# Nanobody variants against LSm5

The nanobody covered a stretch of β-strands and adjoining loops on the U6 snRNA-associated Sm-like protein LSm5 from Saccharomycetales. This surface mixes aliphatic side chains with polar and charged ones and offers some exposed backbone.

Target sequence: MSLPDVLPLEVIDKTINQPVWIILQSNREFTGTLVGFDDFVNVIIDDAKEYIVNDNGENELVMEHHGRLLLSGGNINMLVPGGKKDI

Starting nanobody: QVQLVQSGGGLVQAGGSLRLSCAASVRLSSIMLIGWYRQAPGKQRELVADILYNDRTTYADSGKGRFTISRDNAKNTVYLQMNRLKPEDTAVYYCHALLTRDEGREAWGQGTQVTVSS

The predicted pose of the binder on its target:
Amino acid sequence: MSLPDVLPLEVIDKTINQPVWIILQSNREFTGTLVGFDDFVNVIIDDAKEYIVNDNGENELVMEHHGRLLLSGGNINMLVPGGKKDI
Amino acid sequence: QVQLVQSGGGLVQAGGSLRLSCAASVRLSSIMLIGWYRQAPGKQRELVADILYNDRTTYADSGKGRFTISRDNAKNTVYLQMNRLKPEDTAVYYCHALLTRDEGREAWGQGTQVTVSS
């Protein structure tokens, strides 16, 4: 199992309780508030919005998650502190 | 497969206290996040409190300052101490866990009724 394209764990820790943008290895992306993570970068996000990236590279909202959502580190391609500004 | 067995609910007078318990069938070290949600009739389920594997806690505003979540790793049990209870705290309380072993895996307890009379 490869870890996602990630920042050092110390930078991810500074993102706790802040917006995060998570890009999966599929065409799915999530934005939400980072609640916690472990050494394998399994992450819990709060009130996540789930998007699918269409063929034009545009994000289409497909679901709003209420509460805690666990994303497996094995599925994460990239974790971006600060969220995504244009959505 | 993972079982969460709840106890400790019931009827209590306003201003009183209750402690809810949630015993897990696995070691708490294999649970990334465990905590409590509640649902009153006709309302959406809402977070009450949870605790991460590293003991970081989160409290919903509705119970902040009155409720305390804690865990006992030796007993594989998580507790919610609820003080100064109000009639608005009346709900079914559910224990909830997110696990790291299986992607997206979660477990729910059976629910326990908490009724706070005025």

Residues are numbered sequentially along each chain, without an antibody numbering scheme. All structures and binding outcomes here were computed, and none was measured. Each variant was compared with the parent sequence, meaning the best design up to that point. Mutations always refer to the nanobody.

## 1. Leu98→Tyr

With Leu98→Tyr in CDR3, the nanobody was predicted to bind worse. Leucine had rested against target Ile44, Arg68 and Leu70, whereas the variant could not be docked with confidence. A rigid, partly polar ring probably suited this largely aliphatic spot less well.

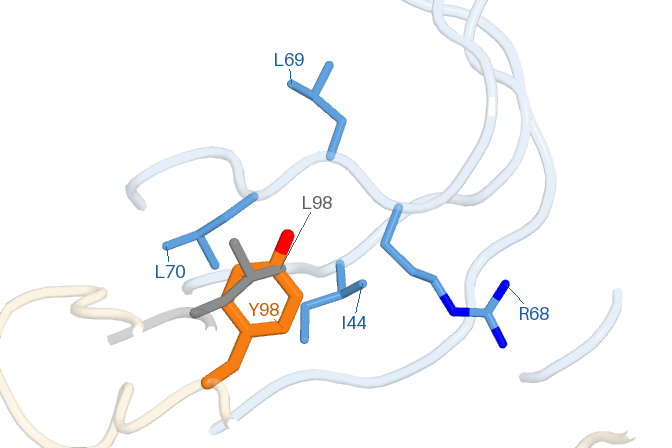
Leu98→Tyr beside target Ile44, Arg68, Leu69 and Leu70, with the old side chain in gray, the new one in orange and target residues in blue. The close-ups each come from a single predicted structure, whose polar contacts are dashed; the text counts only contacts that most of the models share.

## 2. Met32→Tyr

The CDR1 mutation Met32→Tyr was disfavored by the calculation. Methionine had lain among target Phe37, Asn42, Val43 and Ile44, and with tyrosine no reliable binding mode emerged. A slender, flexible chain may follow this surface in a way that a broad ring cannot.

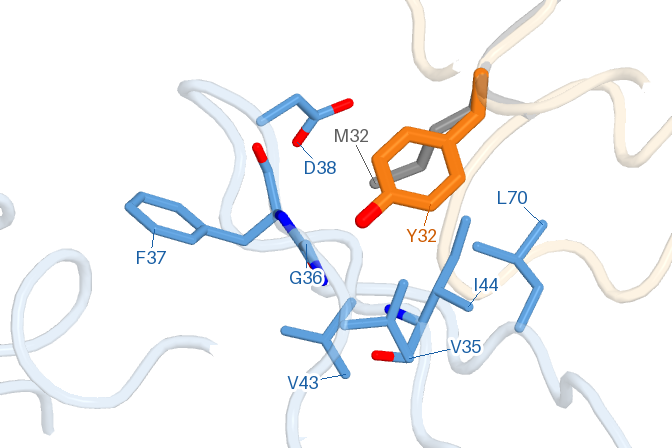
Met32→Tyr laid onto the parent's pose, near target Phe37, Asp38, Val43 and Ile44.

## 3. Asp50→Glu

Asp50→Glu, in CDR2, ranked lower than the parent sequence. Aspartate had formed a salt bridge with target Arg68. Glutamate kept the charge, yet the complex became uncertain, suggesting that the extra methylene put the carboxylate in an unsuitable place.

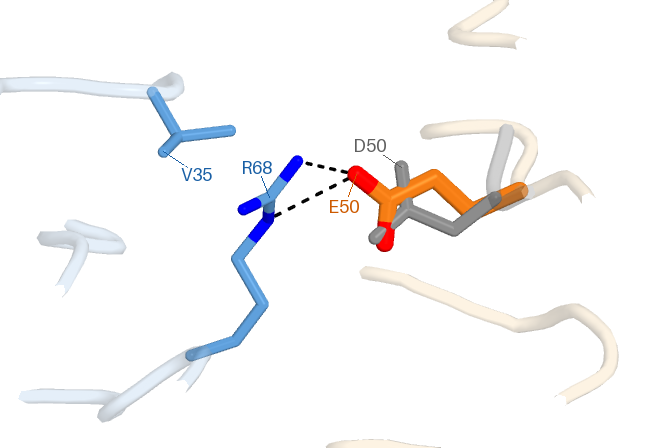
Asp50→Glu with target Val35 and Arg68.

## 4. Arg56→Met

The modelled interface deteriorated with Arg56→Met in CDR2. Arginine had leaned on target Ile16, a contact that methionine might seem well suited to make, but the variant had no dependable placement. The lost charge may have mattered, though the contacts did not explain the result.

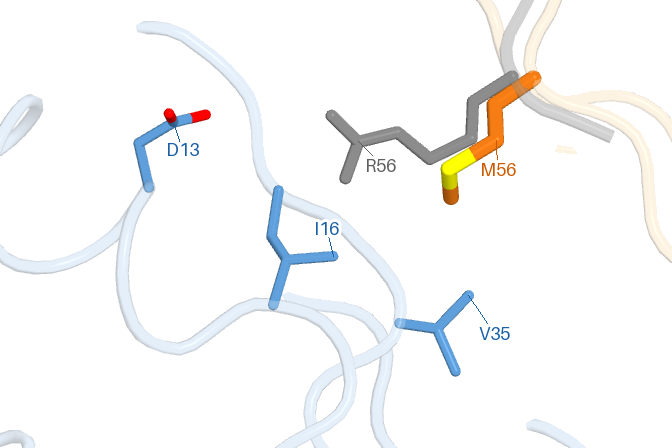
Arg56→Met near target Asp13, Ile16 and Val35.

## 5. Ser30→Asp

Ser30→Asp in CDR1 left the ranking about where it was. Neither residue touched the target consistently, so the added charge apparently had nothing there to attract or repel. The parent sequence was retained.

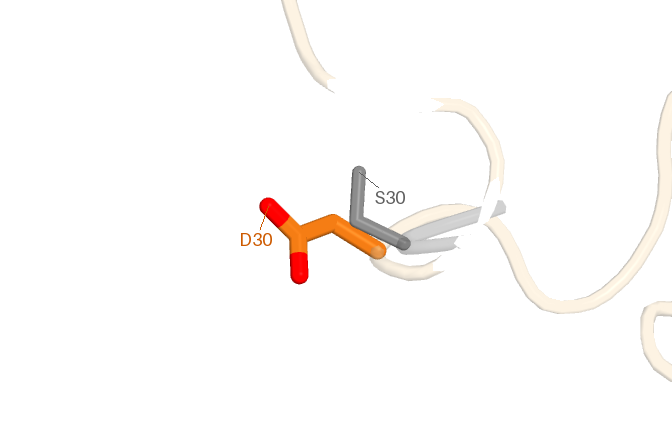
Ser30→Asp, with no target residue close enough to be drawn.

## 6. Glu103→Asp

Predicted binding was essentially unchanged by Glu103→Asp in CDR3. Glutamate had contacted target Ser72 and hydrogen-bonded to Asn75, while the shorter aspartate merely grazed Ser72. That hydrogen bond thus seemed to contribute little, as is common where water competes for polar groups. The mutation was not kept.

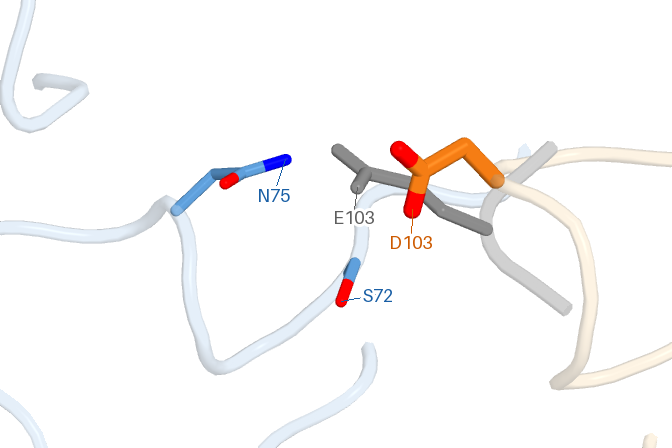
Glu103→Asp with target Ser72 and Asn75.

## 7. Tyr53→Leu

The variant carrying Tyr53→Leu in CDR2 was predicted to bind worse. Tyrosine had hydrogen-bonded to the backbone of target Phe37 and lain against Phe37 and Asp38. With leucine, the nanobody's position was poorly defined. Ring and hydroxyl were removed together, so either could have been the important loss.

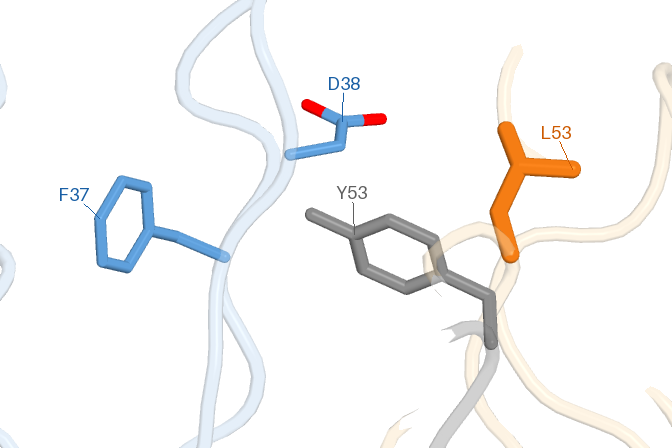
Tyr53→Leu with target Phe37 and Asp38.

## 8. Leu33→Trp

The calculation was roughly indifferent to Leu33→Trp in CDR1. Tryptophan met target Ile44 and Arg68, as leucine had. Elsewhere, nanobody Met32 gained contact with target Leu70, while nanobody Thr58 lost its hydrogen bond to Arg68. There appeared to be room for the larger ring but no net benefit, and leucine stayed.

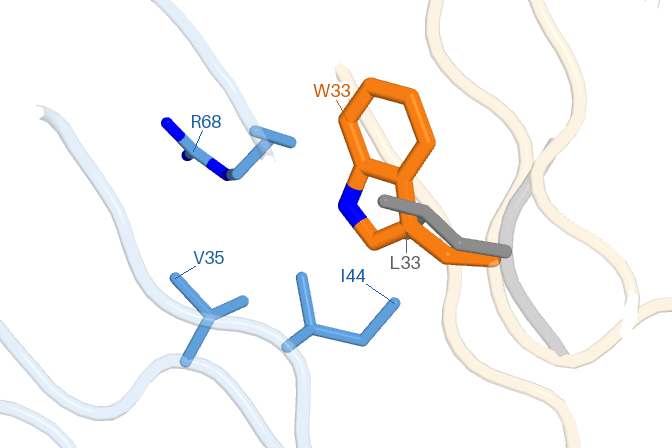
Leu33→Trp with target Val35, Ile44 and Arg68.

## 9. Thr100→Ser

Thr100→Ser in CDR3 ranked about level with the parent sequence. Threonine had brushed target Asp38 and Asn42. Serine did likewise and also skimmed target Leu70, although nanobody Leu98 no longer packed against that residue. The methyl group seemed to matter little in this background, and the mutation was set aside.

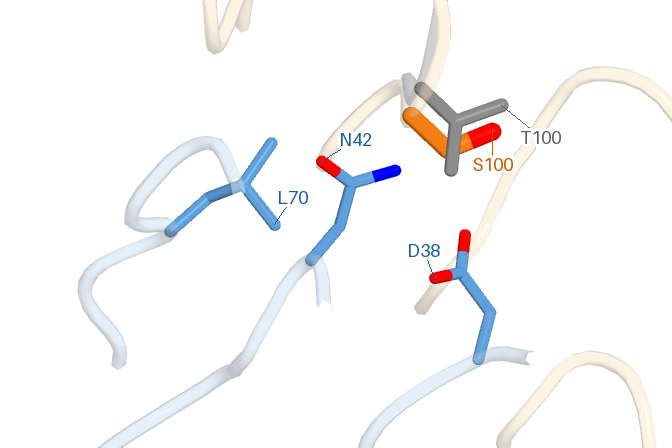
Thr100→Ser with target Asp38, Asn42 and Leu70.

## 10. Gly104→Lys

With Gly104→Lys in CDR3, the modelled interface was neither clearly better nor worse. Glycine had made glancing contact with target Leu70, and lysine found no lasting partner, probably remaining in solvent. The starting design was still the parent sequence.

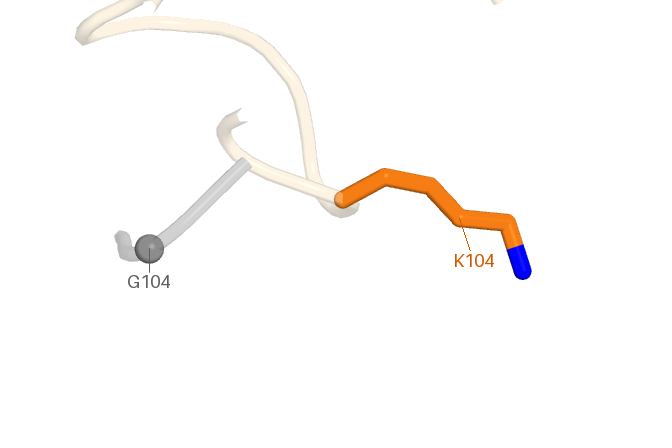
Gly104→Lys with the old nanobody laid onto the new pose and no target residue close enough to be drawn.

## 11. Gly104→Pro

Gly104→Pro was predicted to bind far better. Proline gave up glycine's faint touch on target Leu70 and made no persistent contact of its own, so direct contacts did not explain the gain. Its ring restricts the backbone and may have held CDR3 in a shape suited to the target. Lysine's lack of effect suggested that simply replacing glycine was not enough. This variant became the parent sequence.

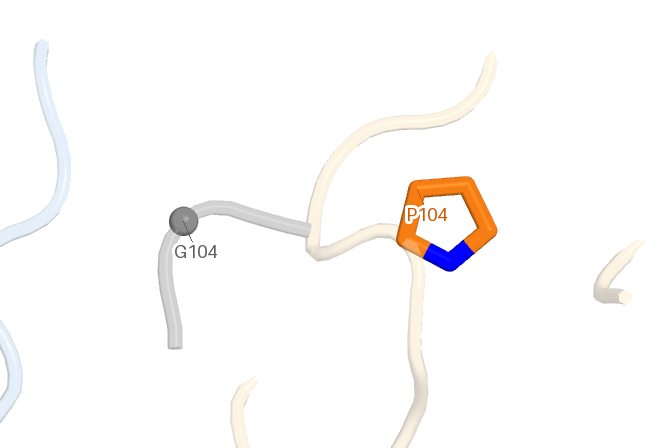
Gly104→Pro with the old nanobody laid onto the new pose and no target residue close enough to be drawn.

## 12. Thr58→Tyr

The modelled interface improved with Thr58→Tyr in CDR2. In the Pro104 parent, threonine had scarcely reached target Arg68, whereas tyrosine packed against it. Aromatic rings pair well with arginine's flat, charged head and its aliphatic stem, which may account for part of the gain.

The nanobody framework also joined in, with Tyr37 meeting target Gly67 and Leu47 meeting Arg68, while nanobody Met32 lost touch with target Val43. Tyr58 was carried forward alongside Pro104 in the new parent sequence.

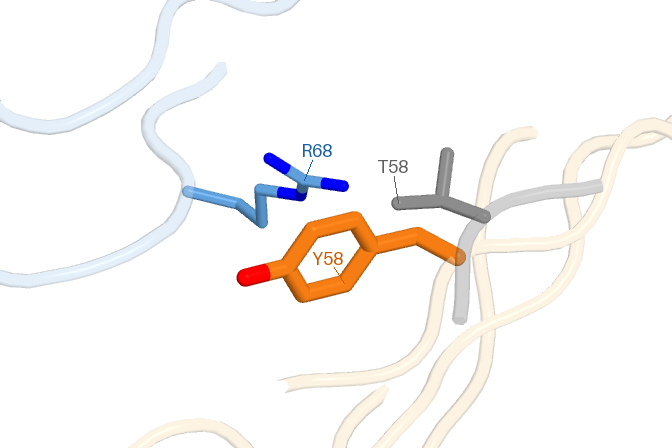
Thr58→Tyr with target Arg68.

## 13. Asp50→Glu

Tried again in the Pro104 and Tyr58 background, Asp50→Glu ranked far lower. The parent's salt bridge to target Arg68 once more gave way to an uncertain complex. The added packing around the arginine apparently did not make a longer acid acceptable.

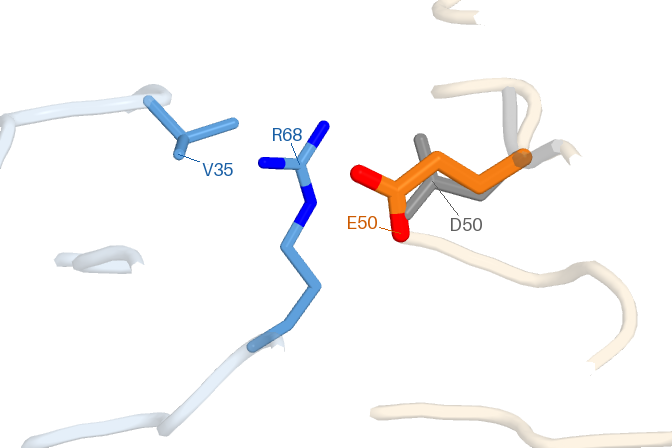
Asp50→Glu laid onto the parent's pose, with target Val35 and Arg68.

## 14. Met32→Leu

Met32→Leu was strongly disfavored by the calculation. In this parent, methionine spanned target Phe37, Asp38, Asn42 and Ile44, but leucine retained only Ile44. Hydrophobicity alone therefore seemed insufficient. As with tyrosine, the likely problem was shape, since leucine is branched and has less reach than methionine.

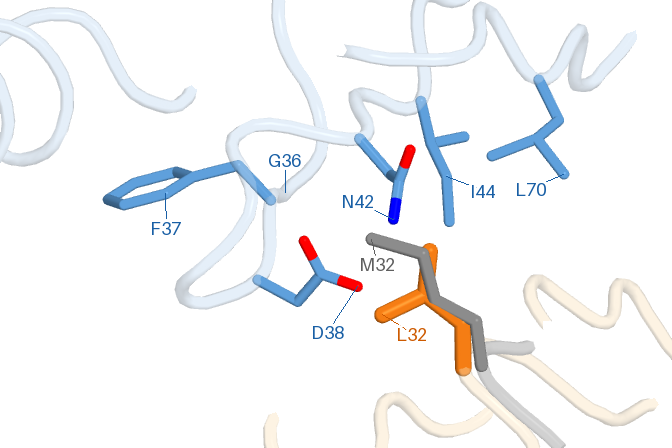
Met32→Leu among target Phe37, Asp38, Asn42, Ile44 and Leu70.

## 15. Met32→Asn

The nanobody with Met32→Asn was predicted to bind far worse. Methionine's packing against target Phe37, Asp38, Asn42 and Ile44 was replaced by no trustworthy arrangement at all. Asparagine is shorter and polar, and the three substitutions together pointed to a need for a long, unbranched, nonpolar chain.

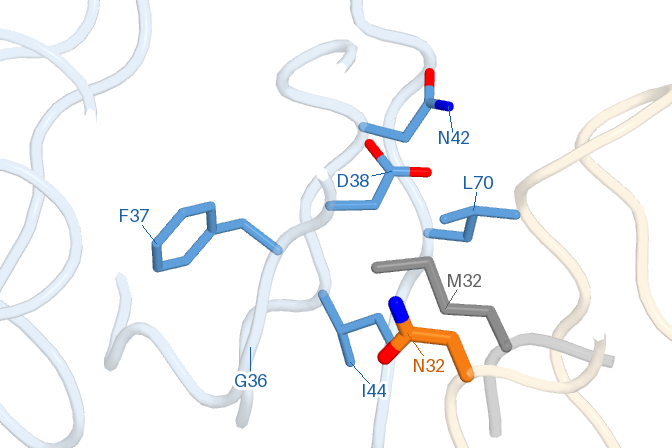
Met32→Asn among target Phe37, Asp38, Asn42, Ile44 and Leu70.

## 16. Asp102→Gly

The modelled interface deteriorated sharply with Asp102→Gly in CDR3. Neither residue held a contact with the target, but nanobody Thr100 and Arg105 both lost their packing against target Leu70. Glycine may have loosened the loop, or aspartate may have supported its shape from within. Either reading would fit the idea that proline had helped by ordering CDR3.

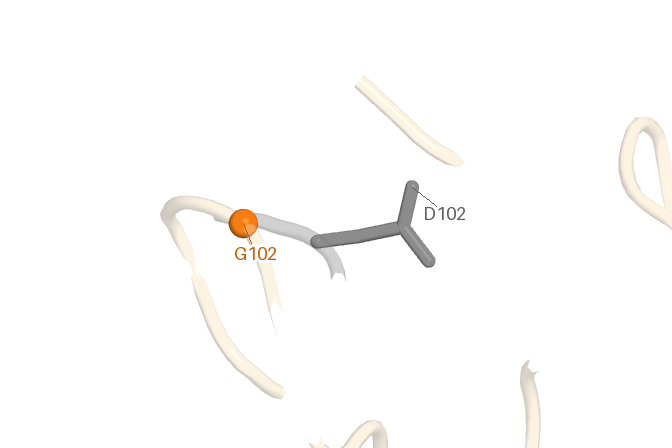
Asp102→Gly, with no target residue close enough to be drawn.

## 17. Leu98→His

Leu98→His ranked far below the parent sequence. Leucine had sat against target Ile44, Arg68 and Leu70, and the histidine variant did not settle into a credible complex. Like tyrosine, histidine brought a flat ring with polar atoms to a site that seemed to prefer a compact aliphatic group.

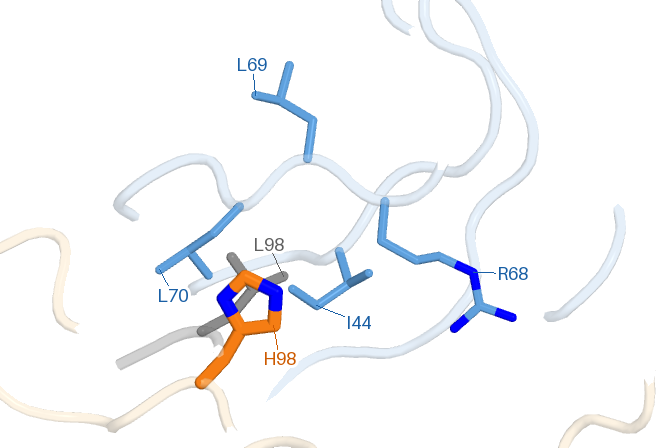
Leu98→His beside target Ile44, Arg68, Leu69 and Leu70.

## 18. Asp50→Thr

The calculation heavily disfavored Asp50→Thr. Threonine is close to aspartate in size but neutral, so it could not reproduce the salt bridge to target Arg68, and the docking was unreliable. A small polar group was apparently no substitute for the charge.

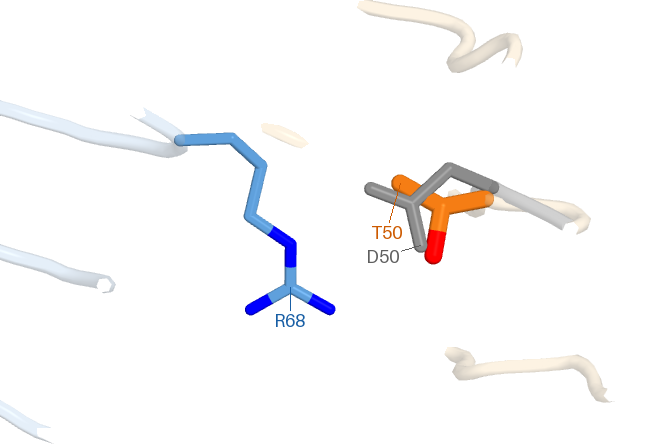
Asp50→Thr laid onto the parent's pose, with target Arg68.

## 19. Asp50→His

With Asp50→His, the nanobody was predicted to bind far worse. Histidine is bulkier and lacks the negative charge that had paired with target Arg68, and no convincing complex was obtained. Taken with glutamate and threonine, this suggested that the position needed both aspartate's charge and its short length.

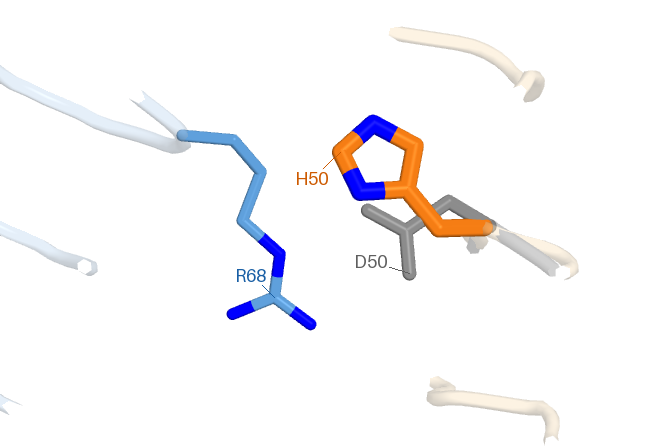
Asp50→His laid onto the parent's pose, with target Arg68.

## The best design

The best design was variant 12, carrying Thr58→Tyr + Gly104→Pro. It ranked far higher than the starting nanobody, although confidence in its predicted interface was moderate.

Final nanobody: QVQLVQSGGGLVQAGGSLRLSCAASVRLSSIMLIGWYRQAPGKQRELVADILYNDRTYYADSGKGRFTISRDNAKNTVYLQMNRLKPEDTAVYYCHALLTRDEPREAWGQGTQVTVSS

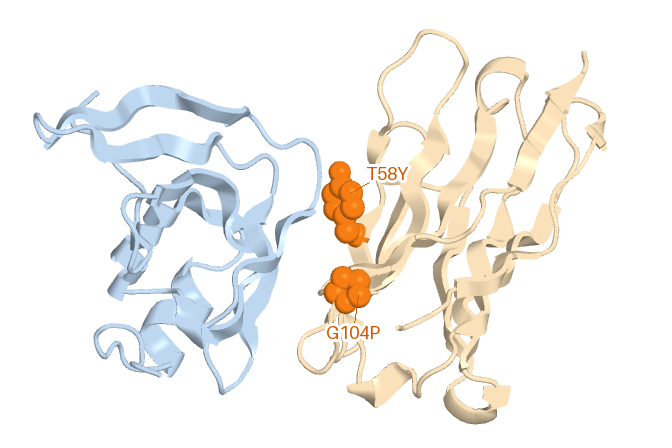
The whole final complex, with the target in pale blue, the nanobody in pale orange and the mutated Tyr58 and Pro104 side chains as orange spheres.

## What the predictions favor on LSm5

The predictions favored surrounding target Arg68. Nanobody Asp50 supplied a short acid for the salt bridge, Tyr58 added an aromatic ring, and Leu33, Leu47 and Leu98 provided nonpolar packing. Framework Tyr37 hydrogen-bonded to the arginine's backbone.

Around target Ile44 and Leu70, the calculations preferred aliphatic side chains of particular shape: a flexible methionine at nanobody position 32, reaching across to target Phe37, and leucine at 98. Nanobody Tyr53, which hydrogen-bonded to the Phe37 backbone, was favored over leucine. In CDR3, Pro104 and Asp102 were preferred despite lacking stable target contacts, probably because they shaped the loop that laid Thr100 and Arg105 against target Leu70.

The predictions argued against lengthening or neutralizing Asp50, placing polar rings at 98, replacing Met32 with branched, aromatic or short polar residues, and introducing glycine at 102. Methionine at 56 was also disfavored in the starting design, where the mutations tried at 30, 33, 100 and 103 made little difference.